User: The target is a diguanylate cyclase from Thalassovita: MNTQDMRAELNDALGRHAAWKIRLREAAISKETDLPVDMIKRDDCCKFGKWLQALPAETRNSTEAQTVQDLHAKFHSVAGNVAEQIAAGQIDGALAALDGQVYKTSSDSLARAVTHWRTSLHR

The starting nanobody, numbered sequentially along its chain, is: QVQLVESGGGLVQAGGSLRLSCAASGRLSSKYVVGWFRQAPGKERDIVAAITIGGGFTYYADSVKGRFTISRDNAKNTVYLQMNSLKPEDTAVYYCNAVNPFSGSGGDYESWGQGTQVTVSS

The two are predicted to dock like this:
């Protein structure tokens, strides 16, 4: 996989990452009943997670890739907790969690790590 | 497969306005989010605004709040970014994308078009 293809996947991950918060908020407010909580919790069911696992070991084991993998898993755990609250009907708790510092930190940290990795690919 | 085409960019004086369009080749389901992003030369691609197709929930980056408005017209499969009170620092290539963030595979369309250039002169 060349550097331009990797940059494209990292750009796609930024777009996907940015979409999670407003979609979870919509799901909470609409009391969405078919929310895929188990998939949301797992870091290996989404397109970006599958792409990370398919990378050559040389690339996957880089510092930048390892940092993104760790933060991506943490983000999915945080988002999954929100999704669990929505599925349990705990809507006020879910909305508070979306606006809370734990969610903000996990989201911002992942976005920064993805951006750092993309920049480190130079060209 | 749904394709996205950005349009509406151009050269404008500071304080001016532009309206960008993100036209989809087909219907986007209610589970999609459409986002506008921008990338200035030598800078990272940053989110500007996003909207949910189903409920119309919006997000704005702090740097554009109060100046930019994202909207959708589902009948036309189009998302708009109205940019008012433009500043030189808004100069960038603007891209849209569409994503279903909870889709596991196969249903994700993270299409980035060629972008549309916005240039704000002082």
């Amino acid at each position: 996989m060349n550097t331009q293809d990797m940059r494209a996947e990292l750009n796609d991950a930024l777009g996907r990452h940015a979409a999670w918060k407003i979609r979870l908020r919509e799901a909470a407010i609409s009391k969405e009943t078919d929310l895929p909580v188990d998939m949301i919790k797992r870091d290996d069911c989404c397109k970006f997670g599958k792409w990370l696992q398919a990378l050559p070991a040389e690339t996957r084991n880089s510092t930048e890739a390892q940092t993104v993998q760790d933060l991506h898993a943490k983000f999915h755990s945080v988002a999954g907790n929100v999704a669990e609250q929505i599925a349990a009907g705990q809507i006020d708790g879910a909305l508070a969690a979306l606006d809370g510092q734990v969610y903000k930190t996990s989201s911002d940290s992942l976005a920064r790590a993805v951006t750092h990795w993309r920049t480190s690919l130079h060209r | 497969q749904v394709q996205l085409v950005e349009s509406g960019g151009g050269l404008v004086q500071a304080g001016g306005s532009l309206r960008l369009s993100c036209a989809a080749s087909g219907r986007l389901s209610s589970k999609y989010v459409v986002g506008w992003f921008r990338q200035a030369p030598g800078k990272e691609r940053d989110i500007v605004a996003a909207i949910t197709i189903g409920g119309g929930f919006t997000y704005y980056a702090d740097s554009v709040k109060g100046r930019f408005t994202i909207s959708r017209d589902n009948a036309k499969n189009t998302v708009y970014l109205q940019m008012n009170s433009l500043k030189p620092e808004d100069t960038a290539v603007y891209y849209c994308n569409a994503v279903n963030p909870f889709s596991g595979s196969g249903g994700d369309y993270e299409s980035w078009g060629q972008g549309t250039q916005v240039t704000v002169s002082s």

Reply: All structures and outcomes here are computed predictions, untested by experiment.

User: Should threonine 52 to phenylalanine be considered a gain-of-binding mutation?

Reply: No, it is predicted to lose much binding. The binder's Thr52, in CDR2, rests against target Ile22 and Glu26 and hydrogen-bonds to the latter. Phenylalanine touches target Arg23 and Glu26 but cannot make that bond. Binder Lys31 and Gly55 also lose backbone hydrogen bonds, suggesting the ring crowds the site.

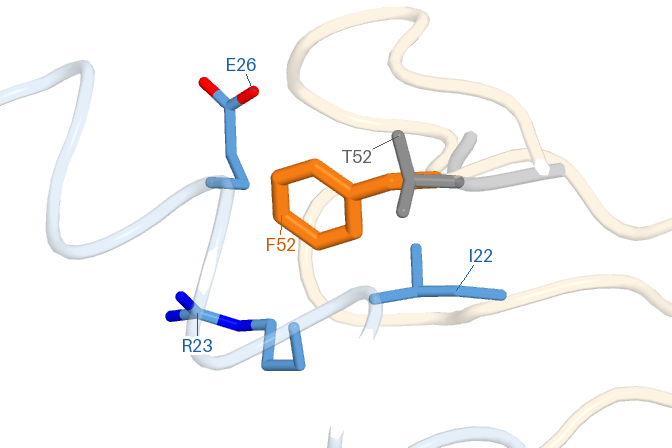
Threonine 52 to phenylalanine, with target Ile22, Arg23 and Glu26; the old side chain is gray, the new orange and the target blue. Only one of the repeated predictions is pictured each time, with dashes for its possible hydrogen bonds; only those that persist from model to model count as bonds in the text.

User: Is binding worse or better with phenylalanine 57 to tyrosine?

Reply: Neither; predicted binding is about unchanged. This CDR2 ring lies against target Arg25, Glu26 and Ile29. Tyrosine keeps the last two, and its hydroxyl gains no hydrogen bond. Phe57 stays.

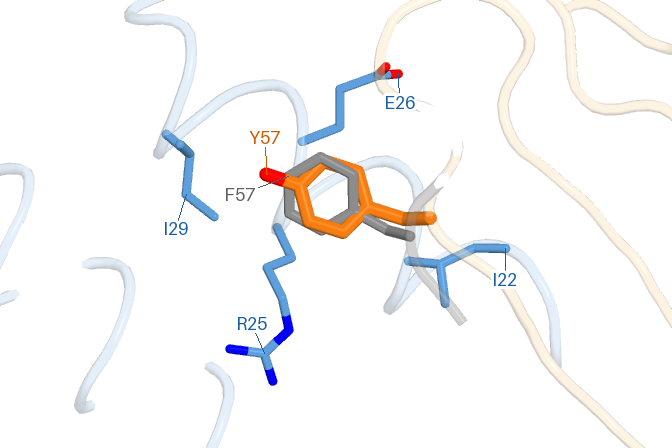
Phenylalanine 57 to tyrosine, with target Ile22, Arg25, Glu26 and Ile29.

User: I'm tempted to drop proline 101 to valine. Would I miss a better binder?

Reply: No, it is expected to bind about the same. In CDR3, both side chains contact target Ala19, Trp20 and Arg23, so a similarly small nonpolar group seems to serve as well as proline's ring. Pro101 remains.

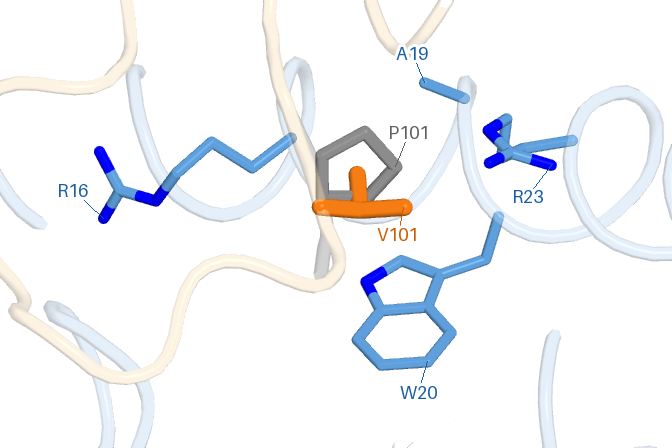
Proline 101 to valine, with target Arg16, Ala19, Trp20 and Arg23.

User: Estimate whether isoleucine 51 to tryptophan improves, impairs or maintains binding.

Reply: It likely impairs binding severely. Ile51 in CDR2 only grazes target Ile22, and tryptophan makes no consistent contact, while binder Lys31 loses its backbone hydrogen bond to target Arg23. This position usually faces into a nanobody's fold, so the bulk may disturb nearby loops.

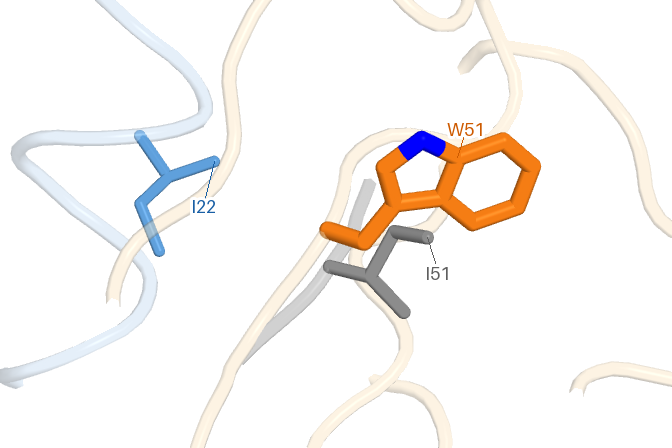
Isoleucine 51 to tryptophan, with target Ile22.

User: Does valine 33 to arginine gain binding?

Reply: No, the predicted loss is large. Val33 in CDR1 nestles against target Ala19, Ile22 and Arg23. With arginine, the binder cannot be placed reliably, so the new contacts are unknown. A long, positive side chain plausibly fits badly in this tight spot beside another arginine.

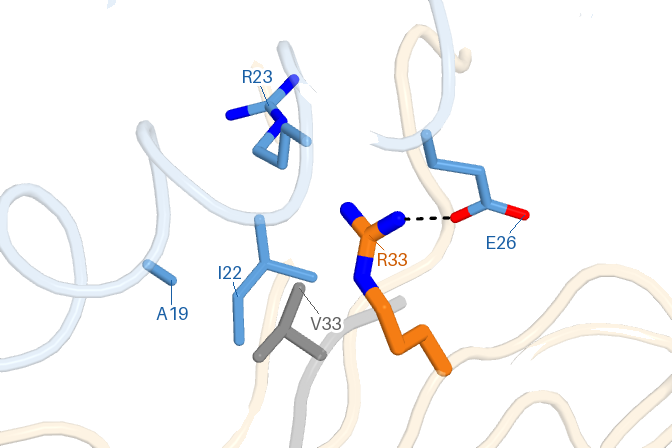
Valine 33 to arginine, with target Ala19, Ile22, Arg23 and Glu26.

User: Does serine 103 to valine make binding worse or better?

Reply: Better, by prediction, making this the best design so far. Either residue at this CDR3 position only brushes target Met39. Elsewhere, binder Tyr109 gains contact with target Lys47, and binder Pro101 loses target Ala19. Branched valine may restrain the loop, but the contacts don't clearly explain the gain.

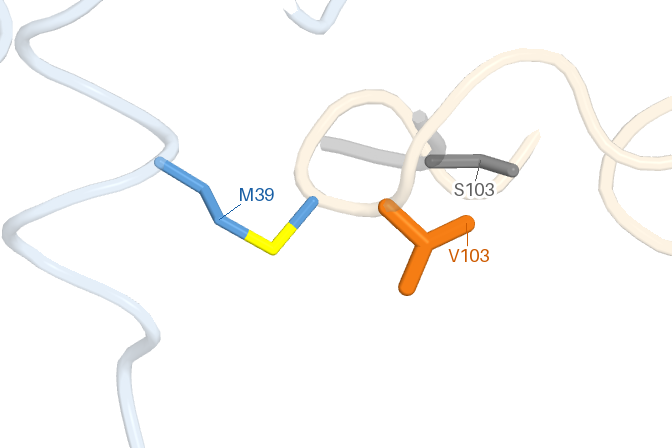
Serine 103 to valine, with target Met39.

User: If I skip glycine 104 to alanine, do I miss a better binder?

Reply: Yes, keep it; predicted binding improves. In the Val103 design, Gly104 only skims target Met39 and Cys45. Alanine meets target Cys46 and Lys47 and forms a backbone-to-backbone hydrogen bond with Cys45, while binder Val103 settles against Met39. Replacing flexible glycine may steady CDR3. The best design so far now carries Val103 and Ala104.

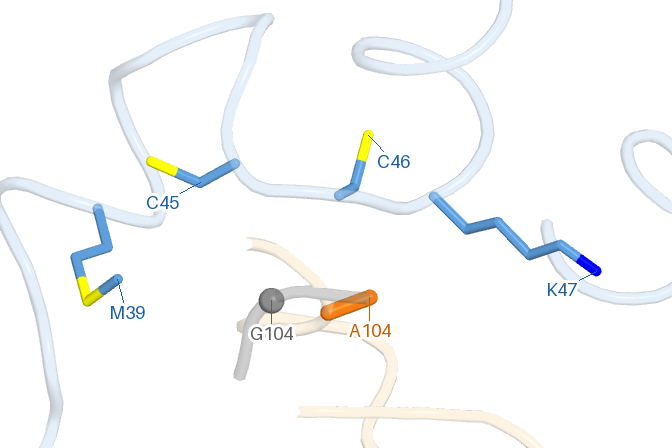
Glycine 104 to alanine, with target Met39, Cys45, Cys46 and Lys47.

User: What is your estimate for isoleucine 51 to valine?

Reply: It likely maintains binding. Both residues make only marginal contact with target Ile22. Given the tryptophan result, this position seems to accept slight trimming more readily than added bulk. Ile51 stays.

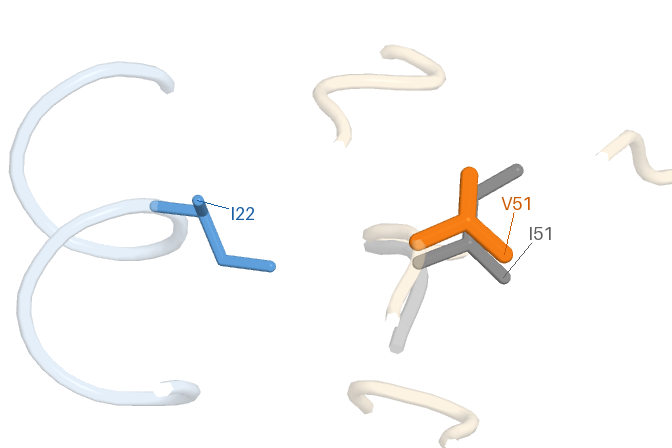
Isoleucine 51 to valine, with target Ile22.

User: Would threonine 52 to glutamate count as a gain in binding?

Reply: No, computed binding falls sharply. Glutamate still touches target Ile22 and Glu26, but loses Arg23 and replaces the hydrogen bond to Glu26 with a close pairing of negative charges. Phenylalanine also gives up that bond, so threonine's small size and hydroxyl probably both matter.

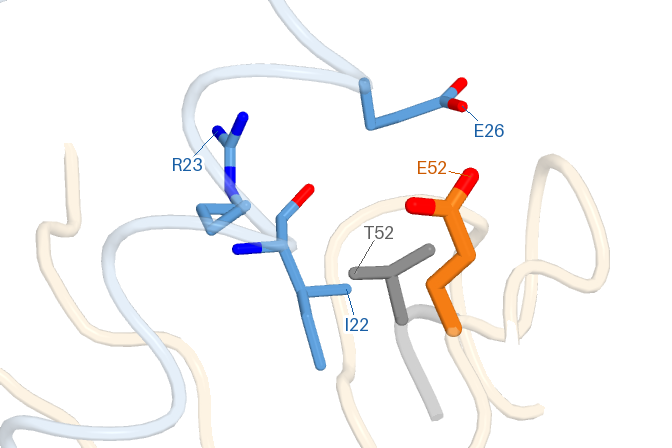
Threonine 52 to glutamate, with target Ile22, Arg23 and Glu26.

User: Is binding worse or better with phenylalanine 57 to leucine?

Reply: Neither; it is modelled as about equal. Leucine keeps contact with target Arg25 and Glu26 but loses Ile29. Hydrophobic cover here apparently needs no aromatic ring, though Phe57 is retained.

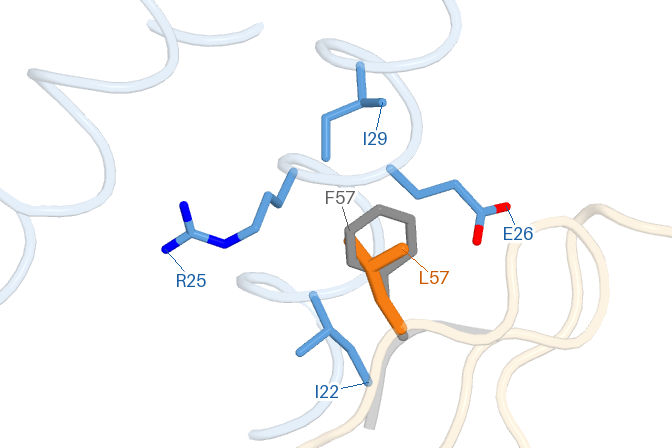
Phenylalanine 57 to leucine, with target Ile22, Arg25, Glu26 and Ile29.

User: Would leaving out phenylalanine 102 to threonine cost me a better binder?

Reply: No, drop it; predicted binding declines steeply. Phe102 in CDR3 fills a pocket formed by target Trp20, Arg23, Leu24, Leu35, Pro36 and Ile40. Threonine reaches only Trp20, presumably leaving this largely hydrophobic hollow unfilled, and binder Val103 loses its contact with target Met39.

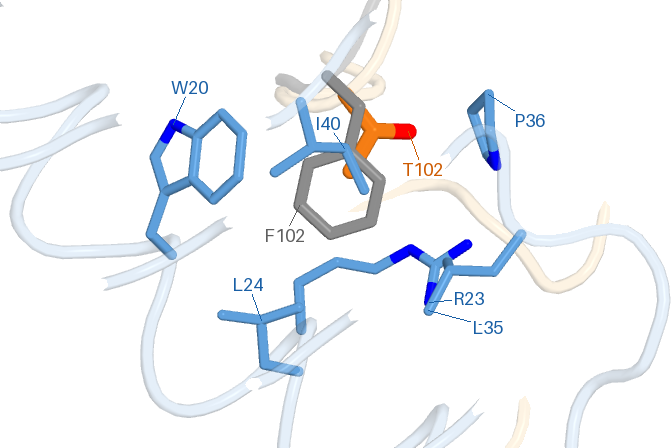
Phenylalanine 102 to threonine, with target Trp20, Arg23, Leu24, Leu35, Pro36 and Ile40.

User: Estimate the effect of phenylalanine 102 to tyrosine.

Reply: It likely impairs binding, though less than threonine. Tyrosine keeps the pocket contacts and adds a hydrogen bond to the backbone of target Arg23, while binder Thr52 loses touch with that arginine. The contacts alone don't explain the decline; perhaps burying a hydroxyl costs more than the bond repays.

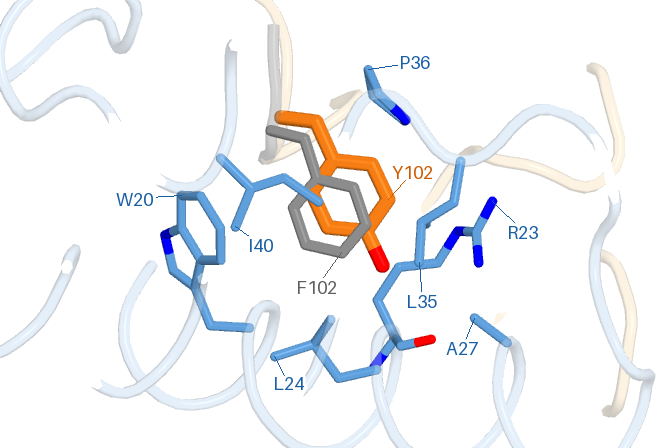
Phenylalanine 102 to tyrosine, with target Trp20, Arg23, Leu24, Ala27, Leu35, Pro36 and Ile40.

User: Is phenylalanine 102 to glutamine a gain-of-binding mutation?

Reply: No, it is expected to bind far more weakly. Glutamine touches target Trp20 and hydrogen-bonds to Arg23, but loses Leu24, Leu35, Pro36 and Ile40. Together, the substitutions suggest this pocket wants a large, wholly nonpolar group, so Phe102 stays.

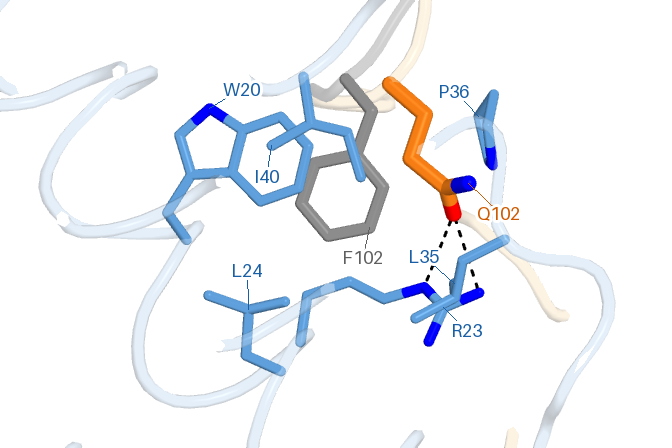
Phenylalanine 102 to glutamine, with target Trp20, Arg23, Leu24, Leu35, Pro36 and Ile40.

User: Does binding get worse or better with glycine 55 to histidine?

Reply: Better, according to the prediction. Gly55 in CDR2 offers only a backbone hydrogen bond to target Glu26. Histidine keeps it, adds a side-chain bond to the same glutamate, and lies against Glu26, Ile29 and Ser30. Its polar ring seems to suit this partly acidic surface, although binder Val33 and Pro101 lose contact with target Ala19. His55 joins the best design so far.

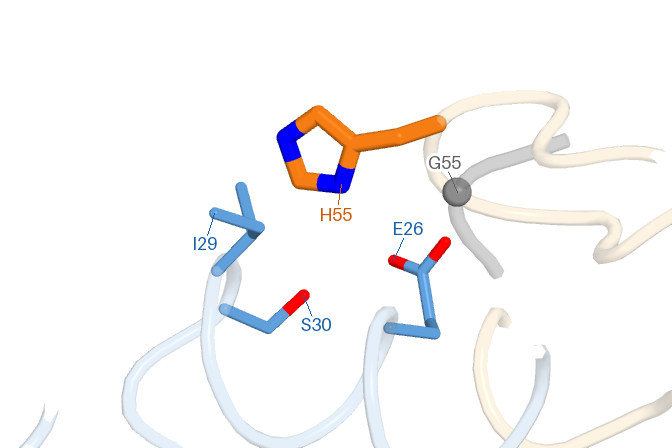
Glycine 55 to histidine, with target Glu26, Ile29 and Ser30.

User: I'm inclined to discard threonine 58 to proline. Would I be losing a better binder?

Reply: No, predicted binding is about the same. Either residue at this CDR2 position sits at the fringe of target Ile22, probably too peripheral to matter much. Framework Ile47 gains contact with target Ala18 without evident benefit, and Thr58 stays.

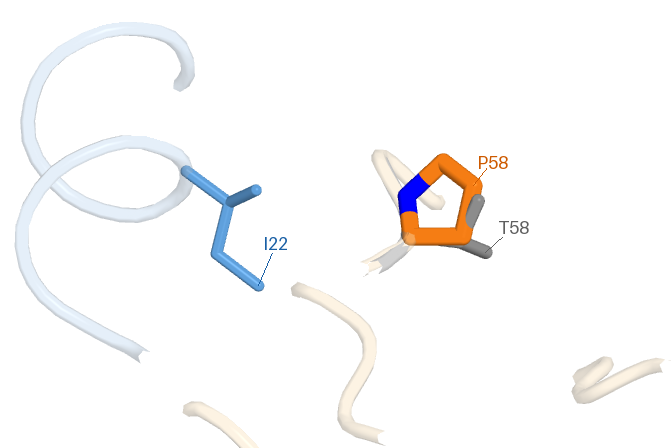
Threonine 58 to proline, with target Ile22.

User: Would you expect alanine 104 to serine to improve, impair or maintain binding?

Reply: It likely maintains binding. In the best design so far, Ala104 now only grazes target Pro36 and Met39, and serine is just as loosely placed near Met39, Cys45 and Lys50. Both might restrain the loop more than glycine does, which would explain their equivalence. Ala104 is kept.

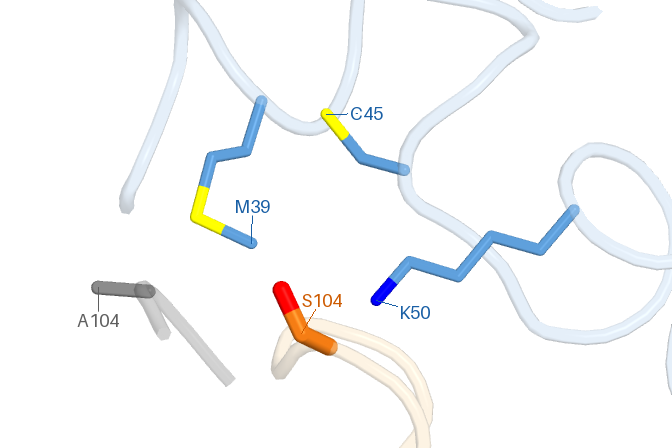
Alanine 104 to serine, with the old binder laid onto the new pose and target Met39, Cys45 and Lys50.

User: Which design is best overall?

Reply: The one combining serine 103 to valine, glycine 104 to alanine and glycine 55 to histidine. It has a confidently modelled interface and is predicted to bind far better than the starting nanobody.

Its sequence is: QVQLVESGGGLVQAGGSLRLSCAASGRLSSKYVVGWFRQAPGKERDIVAAITIGHGFTYYADSVKGRFTISRDNAKNTVYLQMNSLKPEDTAVYYCNAVNPFVASGGDYESWGQGTQVTVSS

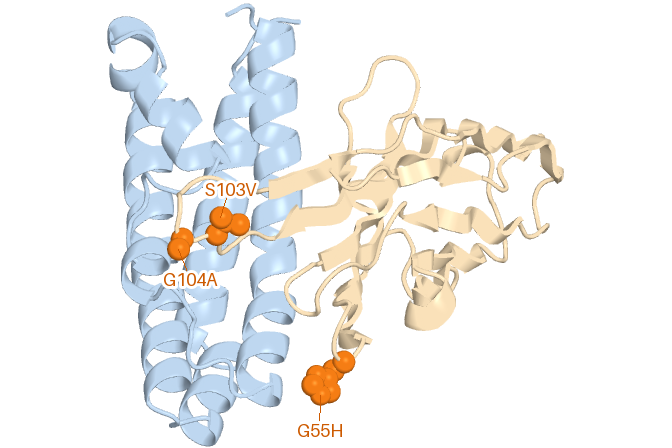
The final complex, with the target pale blue, the binder pale orange and the side chains that differ from the start as orange spheres.

User: What does this target want from a binder?

Reply: The predictions favor phenylalanine at binder position 102, filling the pocket between target Trp20, Leu24, Leu35, Pro36 and Ile40. They also favor hydrogen-bond donors around target Glu26: a small threonine at 52 and histidine at 55. Compact nonpolar residues suit binder positions 33 and 101, beside target Arg23, while 57 accepts phenylalanine, tyrosine or leucine. Valine at 103 and alanine or serine at 104 are preferred, possibly for loop shape.

Salt bridges join binder Lys31 to target Glu32 and Asp34, binder Glu110 to target Arg16 and Lys47, and framework Glu44 and Arg45 to target Arg7 and Asp12, respectively, though no mutation tests their importance.

The predictions argue against bulky rings at binder positions 51 and 52, arginine at 33, a negative charge at 52, and smaller or more polar residues at 102, even ones that add a hydrogen bond.